# Changing a nanobody against a glutaredoxin family protein

The target is a glutaredoxin family protein from an Acidimicrobiia bacterium.

Target sequence: MMVDRPYVELITKDNCPLCESGADTLRRATSKFKIDIREIDIFDDDDIYDAYSTRVPVVLAPNGSVIDEGKLSQAKLTPALLRLKVSG

Starting nanobody, numbered sequentially rather than by an antibody scheme: QWQLVESGGGLVQAGGSLRLSCTASGFIFSTDLMGWYRQTAGNEREWVAFIFNNGRTFYADSVKGRFTISRDNAKNTVYLQMNSLKPEDTAVYYCATTGVERGTVIIYWGQGTPVTVSS

All structures and outcomes here are computed predictions, not measurements, and real binding may differ.

## Trial 1: Val105 to Tyr

Change Val105 to Tyr and the nanobody ends up a stronger predicted binder. In the CDR3 loop, valine rests against target Ile67, while its backbone hydrogen bonds to target Val66 and Lys76. Tyrosine gives up the Lys76 bond, keeps the rest, and also reaches target Ala61, Ser65 and Ala80. Its broad ring probably covers a patch between strands and helix that valine is too short to span. This design becomes the template, the best so far and the base for further changes.

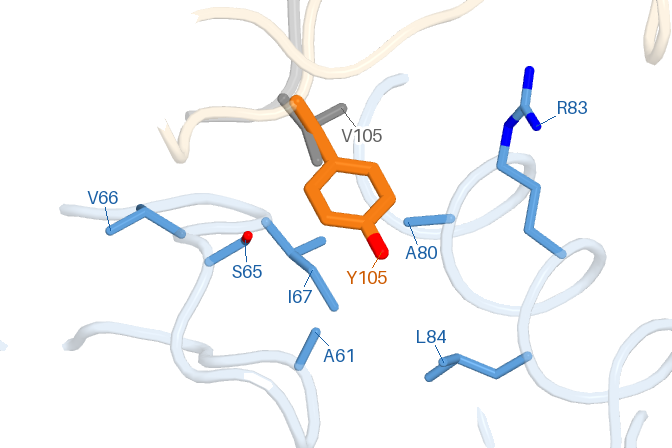
Val105 to Tyr, with the old side chain gray, the new one orange, and target residues including Ala61, Ser65, Ile67 and Ala80 blue. Here and below, any dashes link polar atoms that lie close in one sampled model; only those that persist from model to model count as bonds in the text.

## Trial 2: Asp32 to Val and Phe58 to Met

Together, Asp32 to Val and Phe58 to Met are expected to weaken the complex greatly. Asp32, in CDR1, forms a salt bridge with target Arg83, which uncharged valine only grazes. Phe58, in CDR2, lies against Leu82, Lys85 and Val86 of the target helix; methionine keeps Leu82 but trades the others for target Phe33. Either the lost charge pair or the reduced helix coverage could be responsible, and neither change is kept.

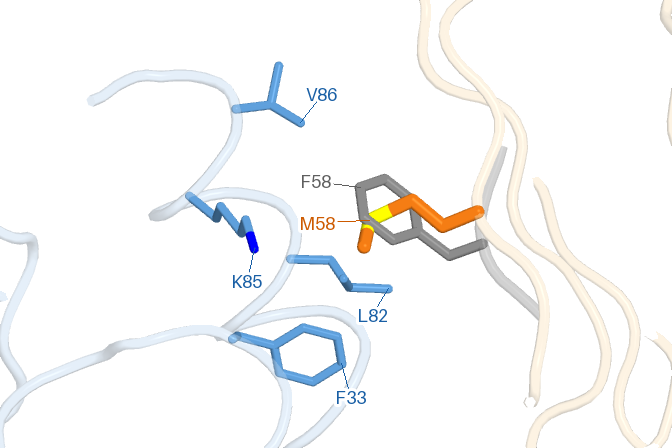
Phe58 to Met, with target Phe33, Leu82, Lys85 and Val86.

## Trial 3: Phe52 to Thr

After Phe52 to Thr, the binder shows a loss in predicted affinity relative to the template. This CDR2 ring lies across target Leu82, Arg83 and Val86, bridging neighbouring turns of the helix. Small, polar threonine manages only a faint touch on Val86. The lost packing is the likely cost, and Phe52 stays.

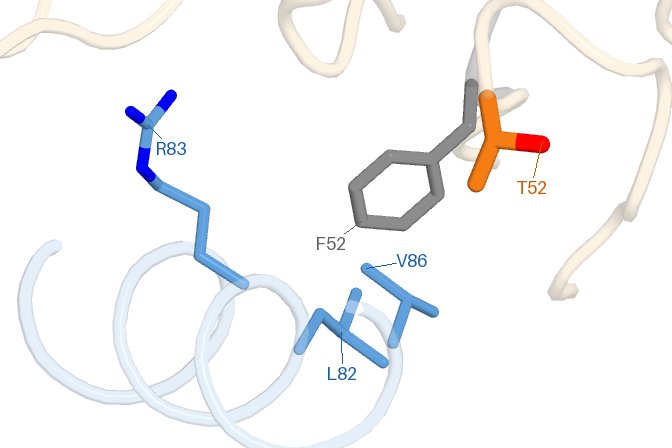
Phe52 to Thr, beside target Leu82, Arg83 and Val86.

## Trial 4: Tyr105 to Ile

Change Tyr105 to Ile and the modelled binding ends up far weaker. Isoleucine still meets target Ile67 and Ala80, but loses Ala61, Ser65 and the backbone hydrogen bond with Val66. Being hydrophobic is apparently not enough here: a compact, branched side chain seems a poor substitute for a long, flat ring. The template keeps tyrosine.

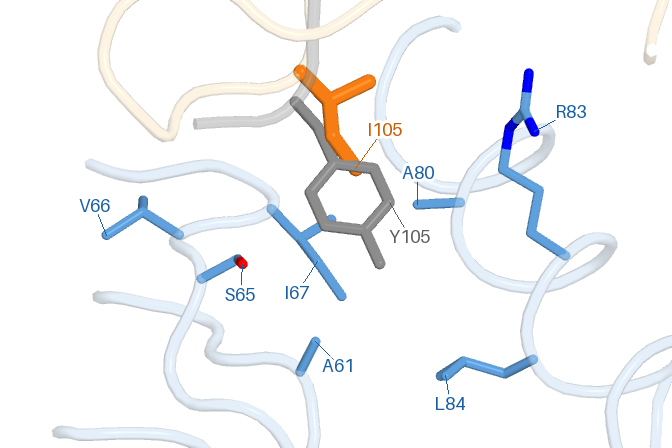
Tyr105 to Ile, among target residues including Ala61, Ser65, Val66, Ile67 and Ala80.

## Trial 5: Phe52 to Ile

Phe52 to Ile is expected to weaken the complex. Isoleucine makes proper contact with target Val86, which threonine hardly does, yet it too leaves target Leu82 and Arg83. Since a polar and a nonpolar replacement both fall short, the breadth of the ring probably matters, and phenylalanine is retained.

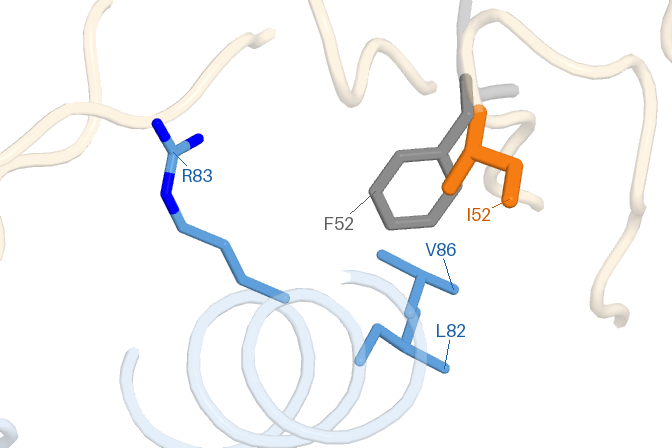
Phe52 to Ile, with target Leu82, Arg83 and Val86.

## Trial 6: Tyr105 to Thr

After Tyr105 to Thr, computed affinity falls below the template's. In place of the ring's broad packing and the backbone bond, threonine merely brushes target Val66, Ile67, Lys76 and Ala80. Elsewhere, binder Trp109 gains a contact with target Ala75, which apparently cannot make up for the uncovered patch. The change is dropped.

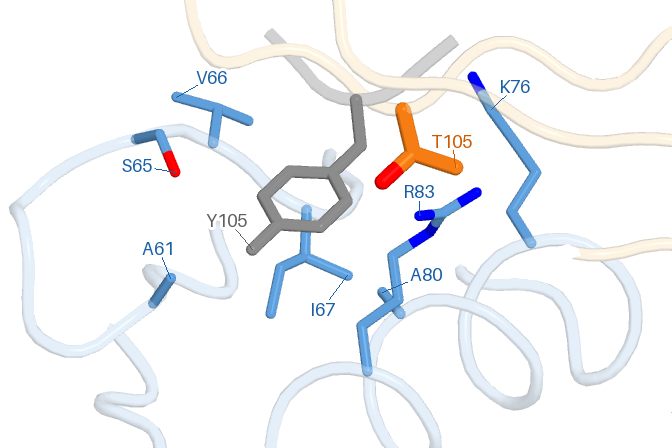
Tyr105 to Thr, near target residues including Val66, Ile67, Lys76 and Ala80.

## Trial 7: Tyr105 to Asp

Switch Tyr105 to Asp and the result is a weaker predicted binder. Aspartate preserves the backbone hydrogen bond with target Val66 but none of tyrosine's packing, so that bond alone seems insufficient. A short, charged side chain is also costly to shield from water and probably suits target Ala61, Ile67 and Ala80 poorly. Tyr105 remains.

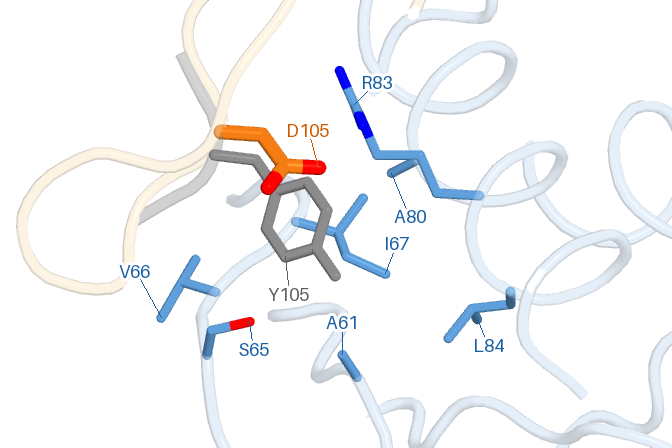
Tyr105 to Asp, with target residues including Ala61, Val66, Ile67 and Ala80.

## Trial 8: Arg56 to Thr

Arg56 to Thr is expected to leave the strength of the complex about the same. The CDR2 arginine leans on target Val86, which the shorter threonine scarcely reaches. This contact appears to be worth little, perhaps because binder Phe52 and Phe58 already cover the same valine. With no clear gain, the template keeps Arg56.

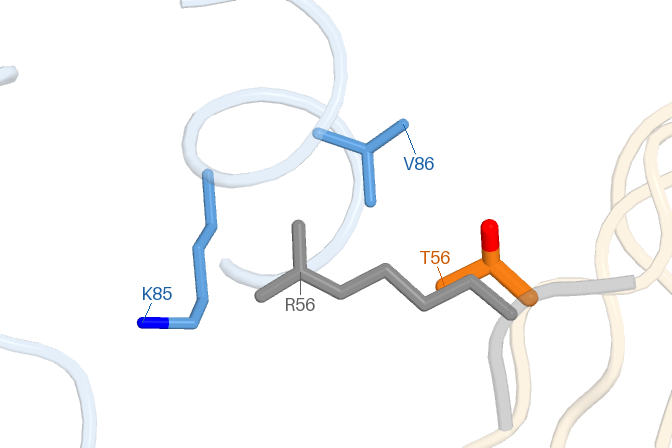
Arg56 to Thr, beside target Lys85 and Val86.

## Trial 9: Thr104 to Lys

After Thr104 to Lys, predicted affinity is level with the template's. This CDR3 threonine only skims target Val66, and lysine adds an equally faint touch on target Glu69. Although the charges are complementary, no salt bridge forms, which may be why nothing is gained. Thr104 stays.

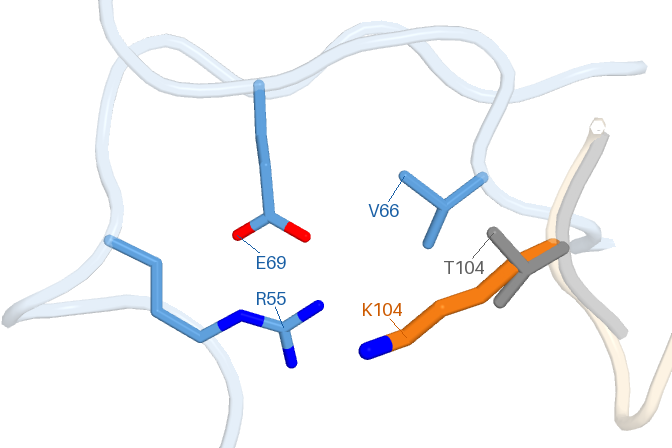
Thr104 to Lys, with target Arg55, Val66 and Glu69.

## Trial 10: Ile28 to Thr

Change Ile28 to Thr and the nanobody comes out a stronger binder in the prediction. Neither residue at this CDR1 position makes a lasting contact with the target, so the contacts do not explain the gain. A more polar side chain might suit the loop's own structure, but that is conjecture. Thr28 joins Tyr105 in the template.

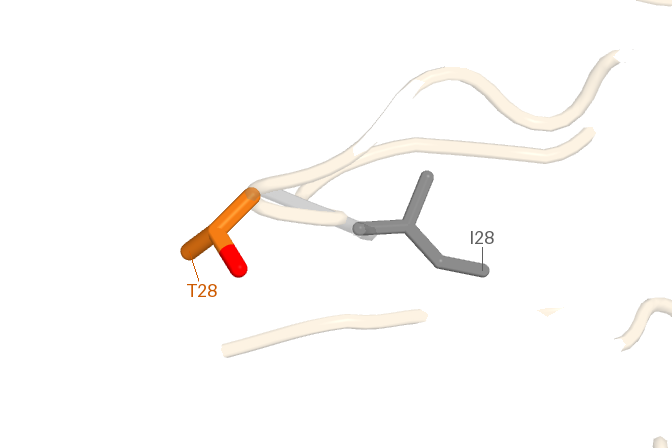
Ile28 to Thr, with the old binder laid onto the new pose and no target residue near enough to draw.

## Trial 11: Gly103 to Asn

Gly103 to Asn is expected to make little difference to binding. The CDR3 glycine pairs backbone to backbone with target Val66. Asparagine keeps that bond, rests against target Ser65, and adds hydrogen bonds to that serine and to the backbone of target Gly64. New surface hydrogen bonds often just replace bonds to water, which could explain why they bring no benefit. The template retains glycine.

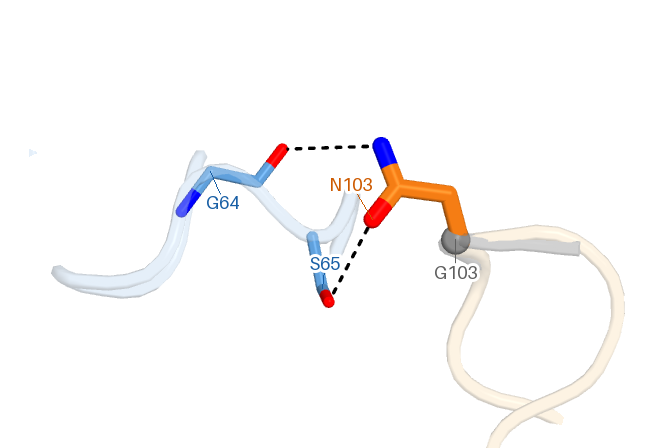
Gly103 to Asn, next to target Gly64 and Ser65.

## Trial 12: Tyr105 to Leu

After Tyr105 to Leu, the binder loses modelled affinity. Leucine holds on to target Ile67, Ala80 and the Val66 backbone bond, and its backbone also bonds to target Lys76. It misses target Ala61 and Ser65, however, as does every smaller residue tried here. That shared gap suggests that reaching these strand residues is part of tyrosine's advantage, and the template is unchanged.

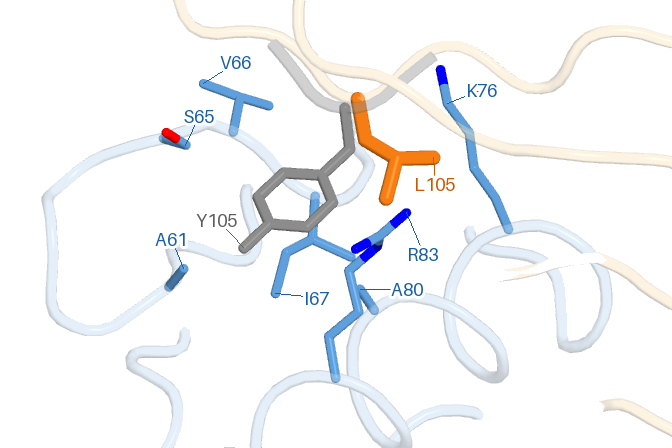
Tyr105 to Leu, among target residues including Ala61, Ser65, Ile67, Lys76 and Ala80.

## Trial 13: Thr31 to Ile and Thr98 to Leu

Change Thr31 to Ile and Thr98 to Leu, and predicted binding ends up stronger. Position 31, in CDR1, has no stable target contact before or after. In CDR3, Thr98 touches target Pro79 and hydrogen bonds to target Arg83 through both side chain and backbone. Leucine keeps only the backbone bond but nestles against Pro79, Ala80 and Arg83, while binder Leu33 loses its contact with that arginine.

Fuller nonpolar packing on the helix is a plausible cause, although neither change is tested alone and so neither can take the credit. Both enter the template.

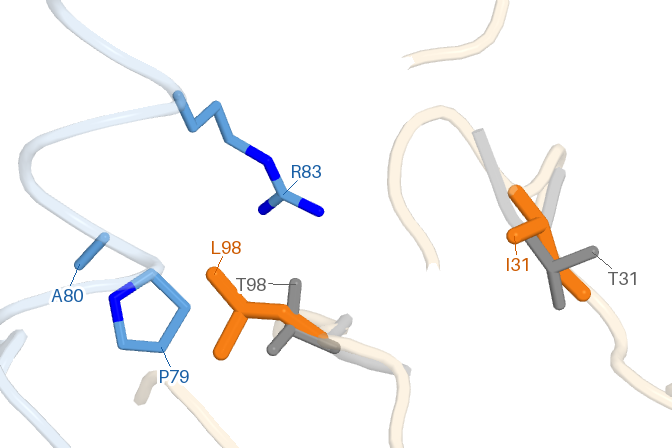
Thr98 to Leu and Thr31 to Ile, with target Pro79, Ala80 and Arg83.

## Trial 14: Gly103 to Ser

Gly103 to Ser is expected to leave the complex about as stable as before. Serine makes the same backbone hydrogen bond with target Val66 and adds nothing else. Taken with the asparagine result, this suggests that the position works through its main chain. Glycine stays.

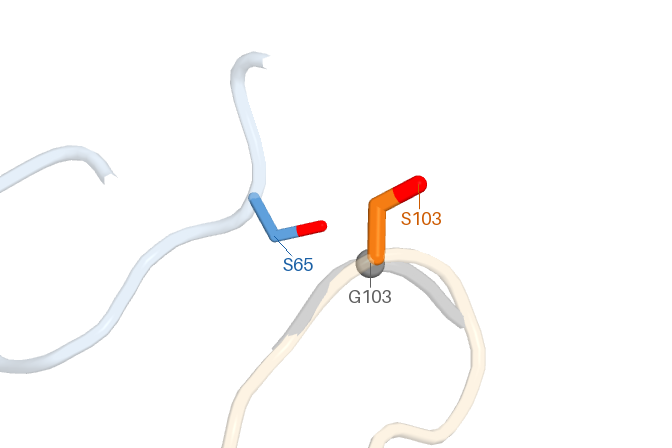
Gly103 to Ser, beside target Ser65.

## Trial 15: Phe50 to Leu

After Phe50 to Leu, computed affinity roughly matches the template's. The CDR2 ring contacts target Pro79 and Leu82, whereas leucine reaches only Pro79. Binder Arg56 also ceases to sit near the like charge of target Lys85. These effects may offset each other, or binder Phe52 and Phe58 may cover Leu82 well enough already. Phe50 is kept.

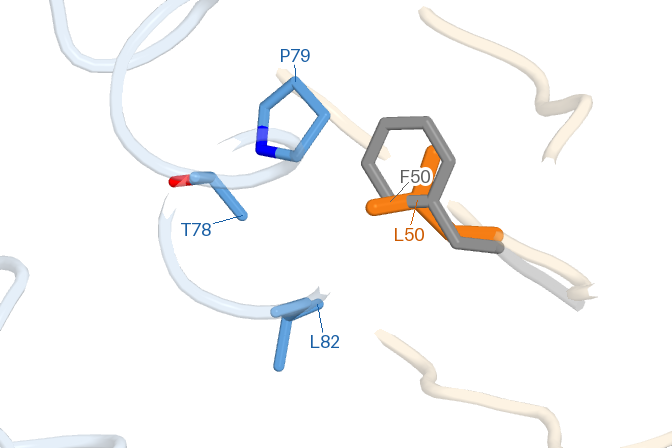
Phe50 to Leu, with target Thr78, Pro79 and Leu82.

## Trial 16: Phe58 to Pro and Tyr105 to Trp

Combine Phe58 to Pro with Tyr105 to Trp and the nanobody ends up a much weaker predicted binder. Proline retains target Leu82 but gives up Lys85 and Val86. Tryptophan keeps all of tyrosine's contacts, which in this template include packing with target Val66 and a backbone bond to target Lys76. It also reaches target Arg83 and Leu84 and hydrogen bonds to Ser65. Elsewhere, binder Leu33 shifts from target Pro79 to Arg83, binder Trp47 picks up target Leu82, and binder Arg56 is no longer close to target Lys85.

Proline may distort the backbone as well as removing a ring, or tryptophan may crowd its site despite the added contacts. The trial cannot separate these possibilities, and both changes are discarded.

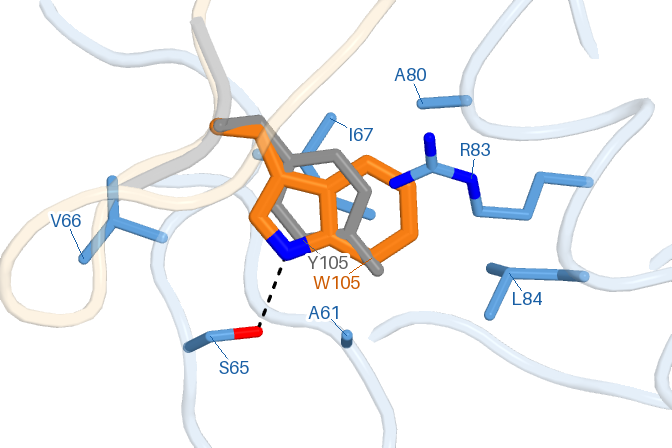
Tyr105 to Trp, among target residues including Ser65, Ile67, Ala80, Arg83 and Leu84.

## Trial 17: Gly99 to Tyr

Gly99 to Tyr is expected to weaken the complex. Both residues make only glancing contact with target Arg83, so the differences lie elsewhere. Binder Leu98 loses its backbone bond to Arg83, and binder Phe58 and Arg56 both lose touch with target Lys85. Glycine may permit a CDR3 shape that a bulky residue disturbs, and it stays in the template.

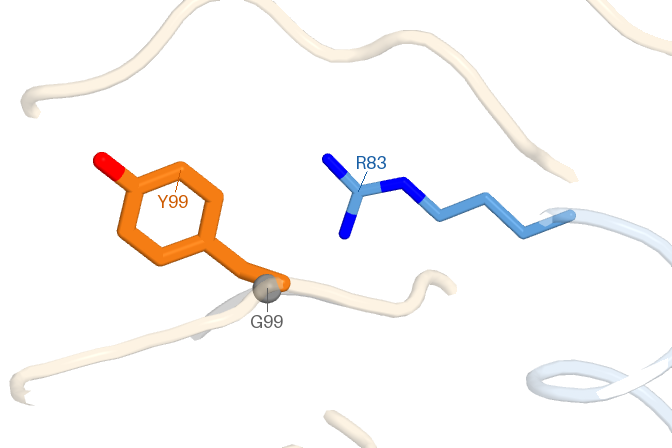
Gly99 to Tyr, next to target Arg83.

## Trial 18: Arg56 to Ser

After Arg56 to Ser, predicted affinity is on a par with the template's. Here arginine rests on target Val86 but also brings its positive charge near target Lys85. Serine removes that pairing of like charges along with most of the packing. The two effects may cancel, or both may be minor. The change is not adopted.

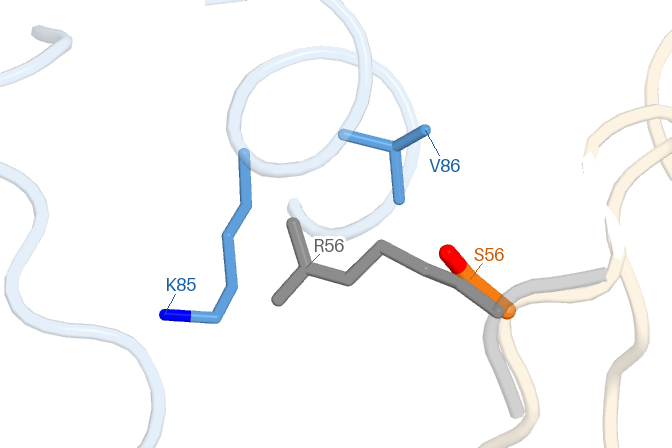
Arg56 to Ser, with target Lys85 and Val86.

## Trial 19: Arg56 to Lys

Switch Arg56 to Lys and the nanobody is predicted to bind much like the template. Lysine keeps the packing against target Val86 without arginine's close approach to target Lys85. Since even this brings no gain, and threonine and serine bring no loss, neither interaction seems to matter much. Arg56 remains.

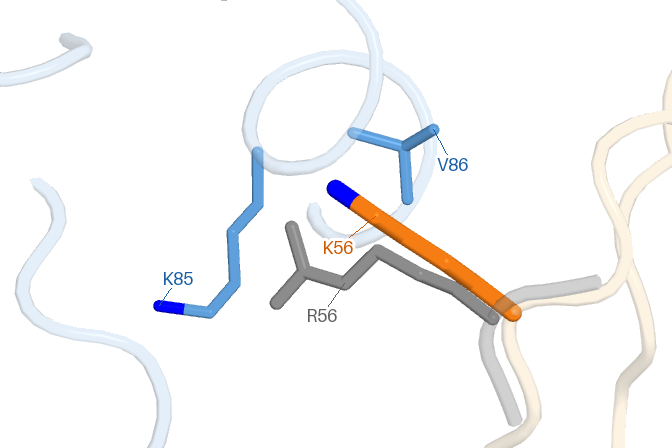
Arg56 to Lys, beside target Lys85 and Val86.

## The final design and what the target wants

The best design overall is the template from trial 13, carrying Ile28 to Thr, Thr31 to Ile, Thr98 to Leu and Val105 to Tyr. Its interface is modelled with confidence, and its predicted binding is far better than the starting nanobody's.

Final sequence: QWQLVESGGGLVQAGGSLRLSCTASGFTFSIDLMGWYRQTAGNEREWVAFIFNNGRTFYADSVKGRFTISRDNAKNTVYLQMNSLKPEDTAVYYCATLGVERGTYIIYWGQGTPVTVSS

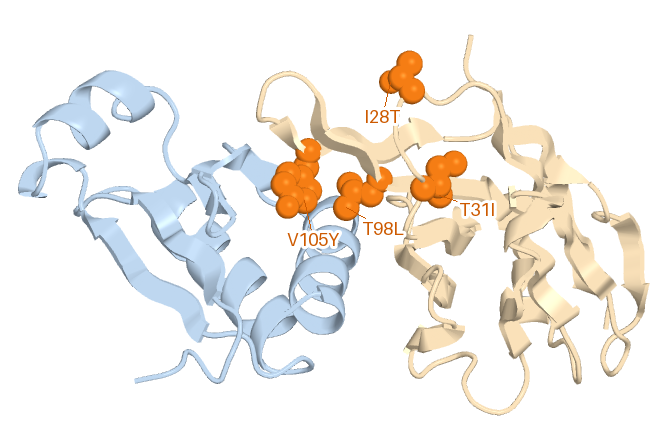
The whole final complex, target pale blue and binder pale orange, with side chains that differ from the start as orange spheres.

The predictions favor a binder that covers the target helix from Ala75 to Val86 with nonpolar side chains while its CDR3 backbone pairs with target Val66. The clearest preference is for tyrosine at binder position 105, spanning target Ala61, Ser65, Ile67 and Ala80, followed by phenylalanine at 52, across target Leu82, Arg83 and Val86. Evidence from paired changes supports, less directly, a ring at binder position 58, leucine at 98, and aspartate at 32 opposite target Arg83. The binder's framework adds untested contacts: Tyr37 with target Ala75, Trp47 with target Thr78, and a salt bridge from Asp61 to target Lys32.

Binder positions 50, 56, 103 and 104 tolerate the replacements tried, and threonine is favored at 28 for reasons the contacts do not reveal. The predictions argue against smaller side chains at 52 or 105, a bulky residue in place of Gly99, and extra contacts pursued at the expense of existing packing along the helix.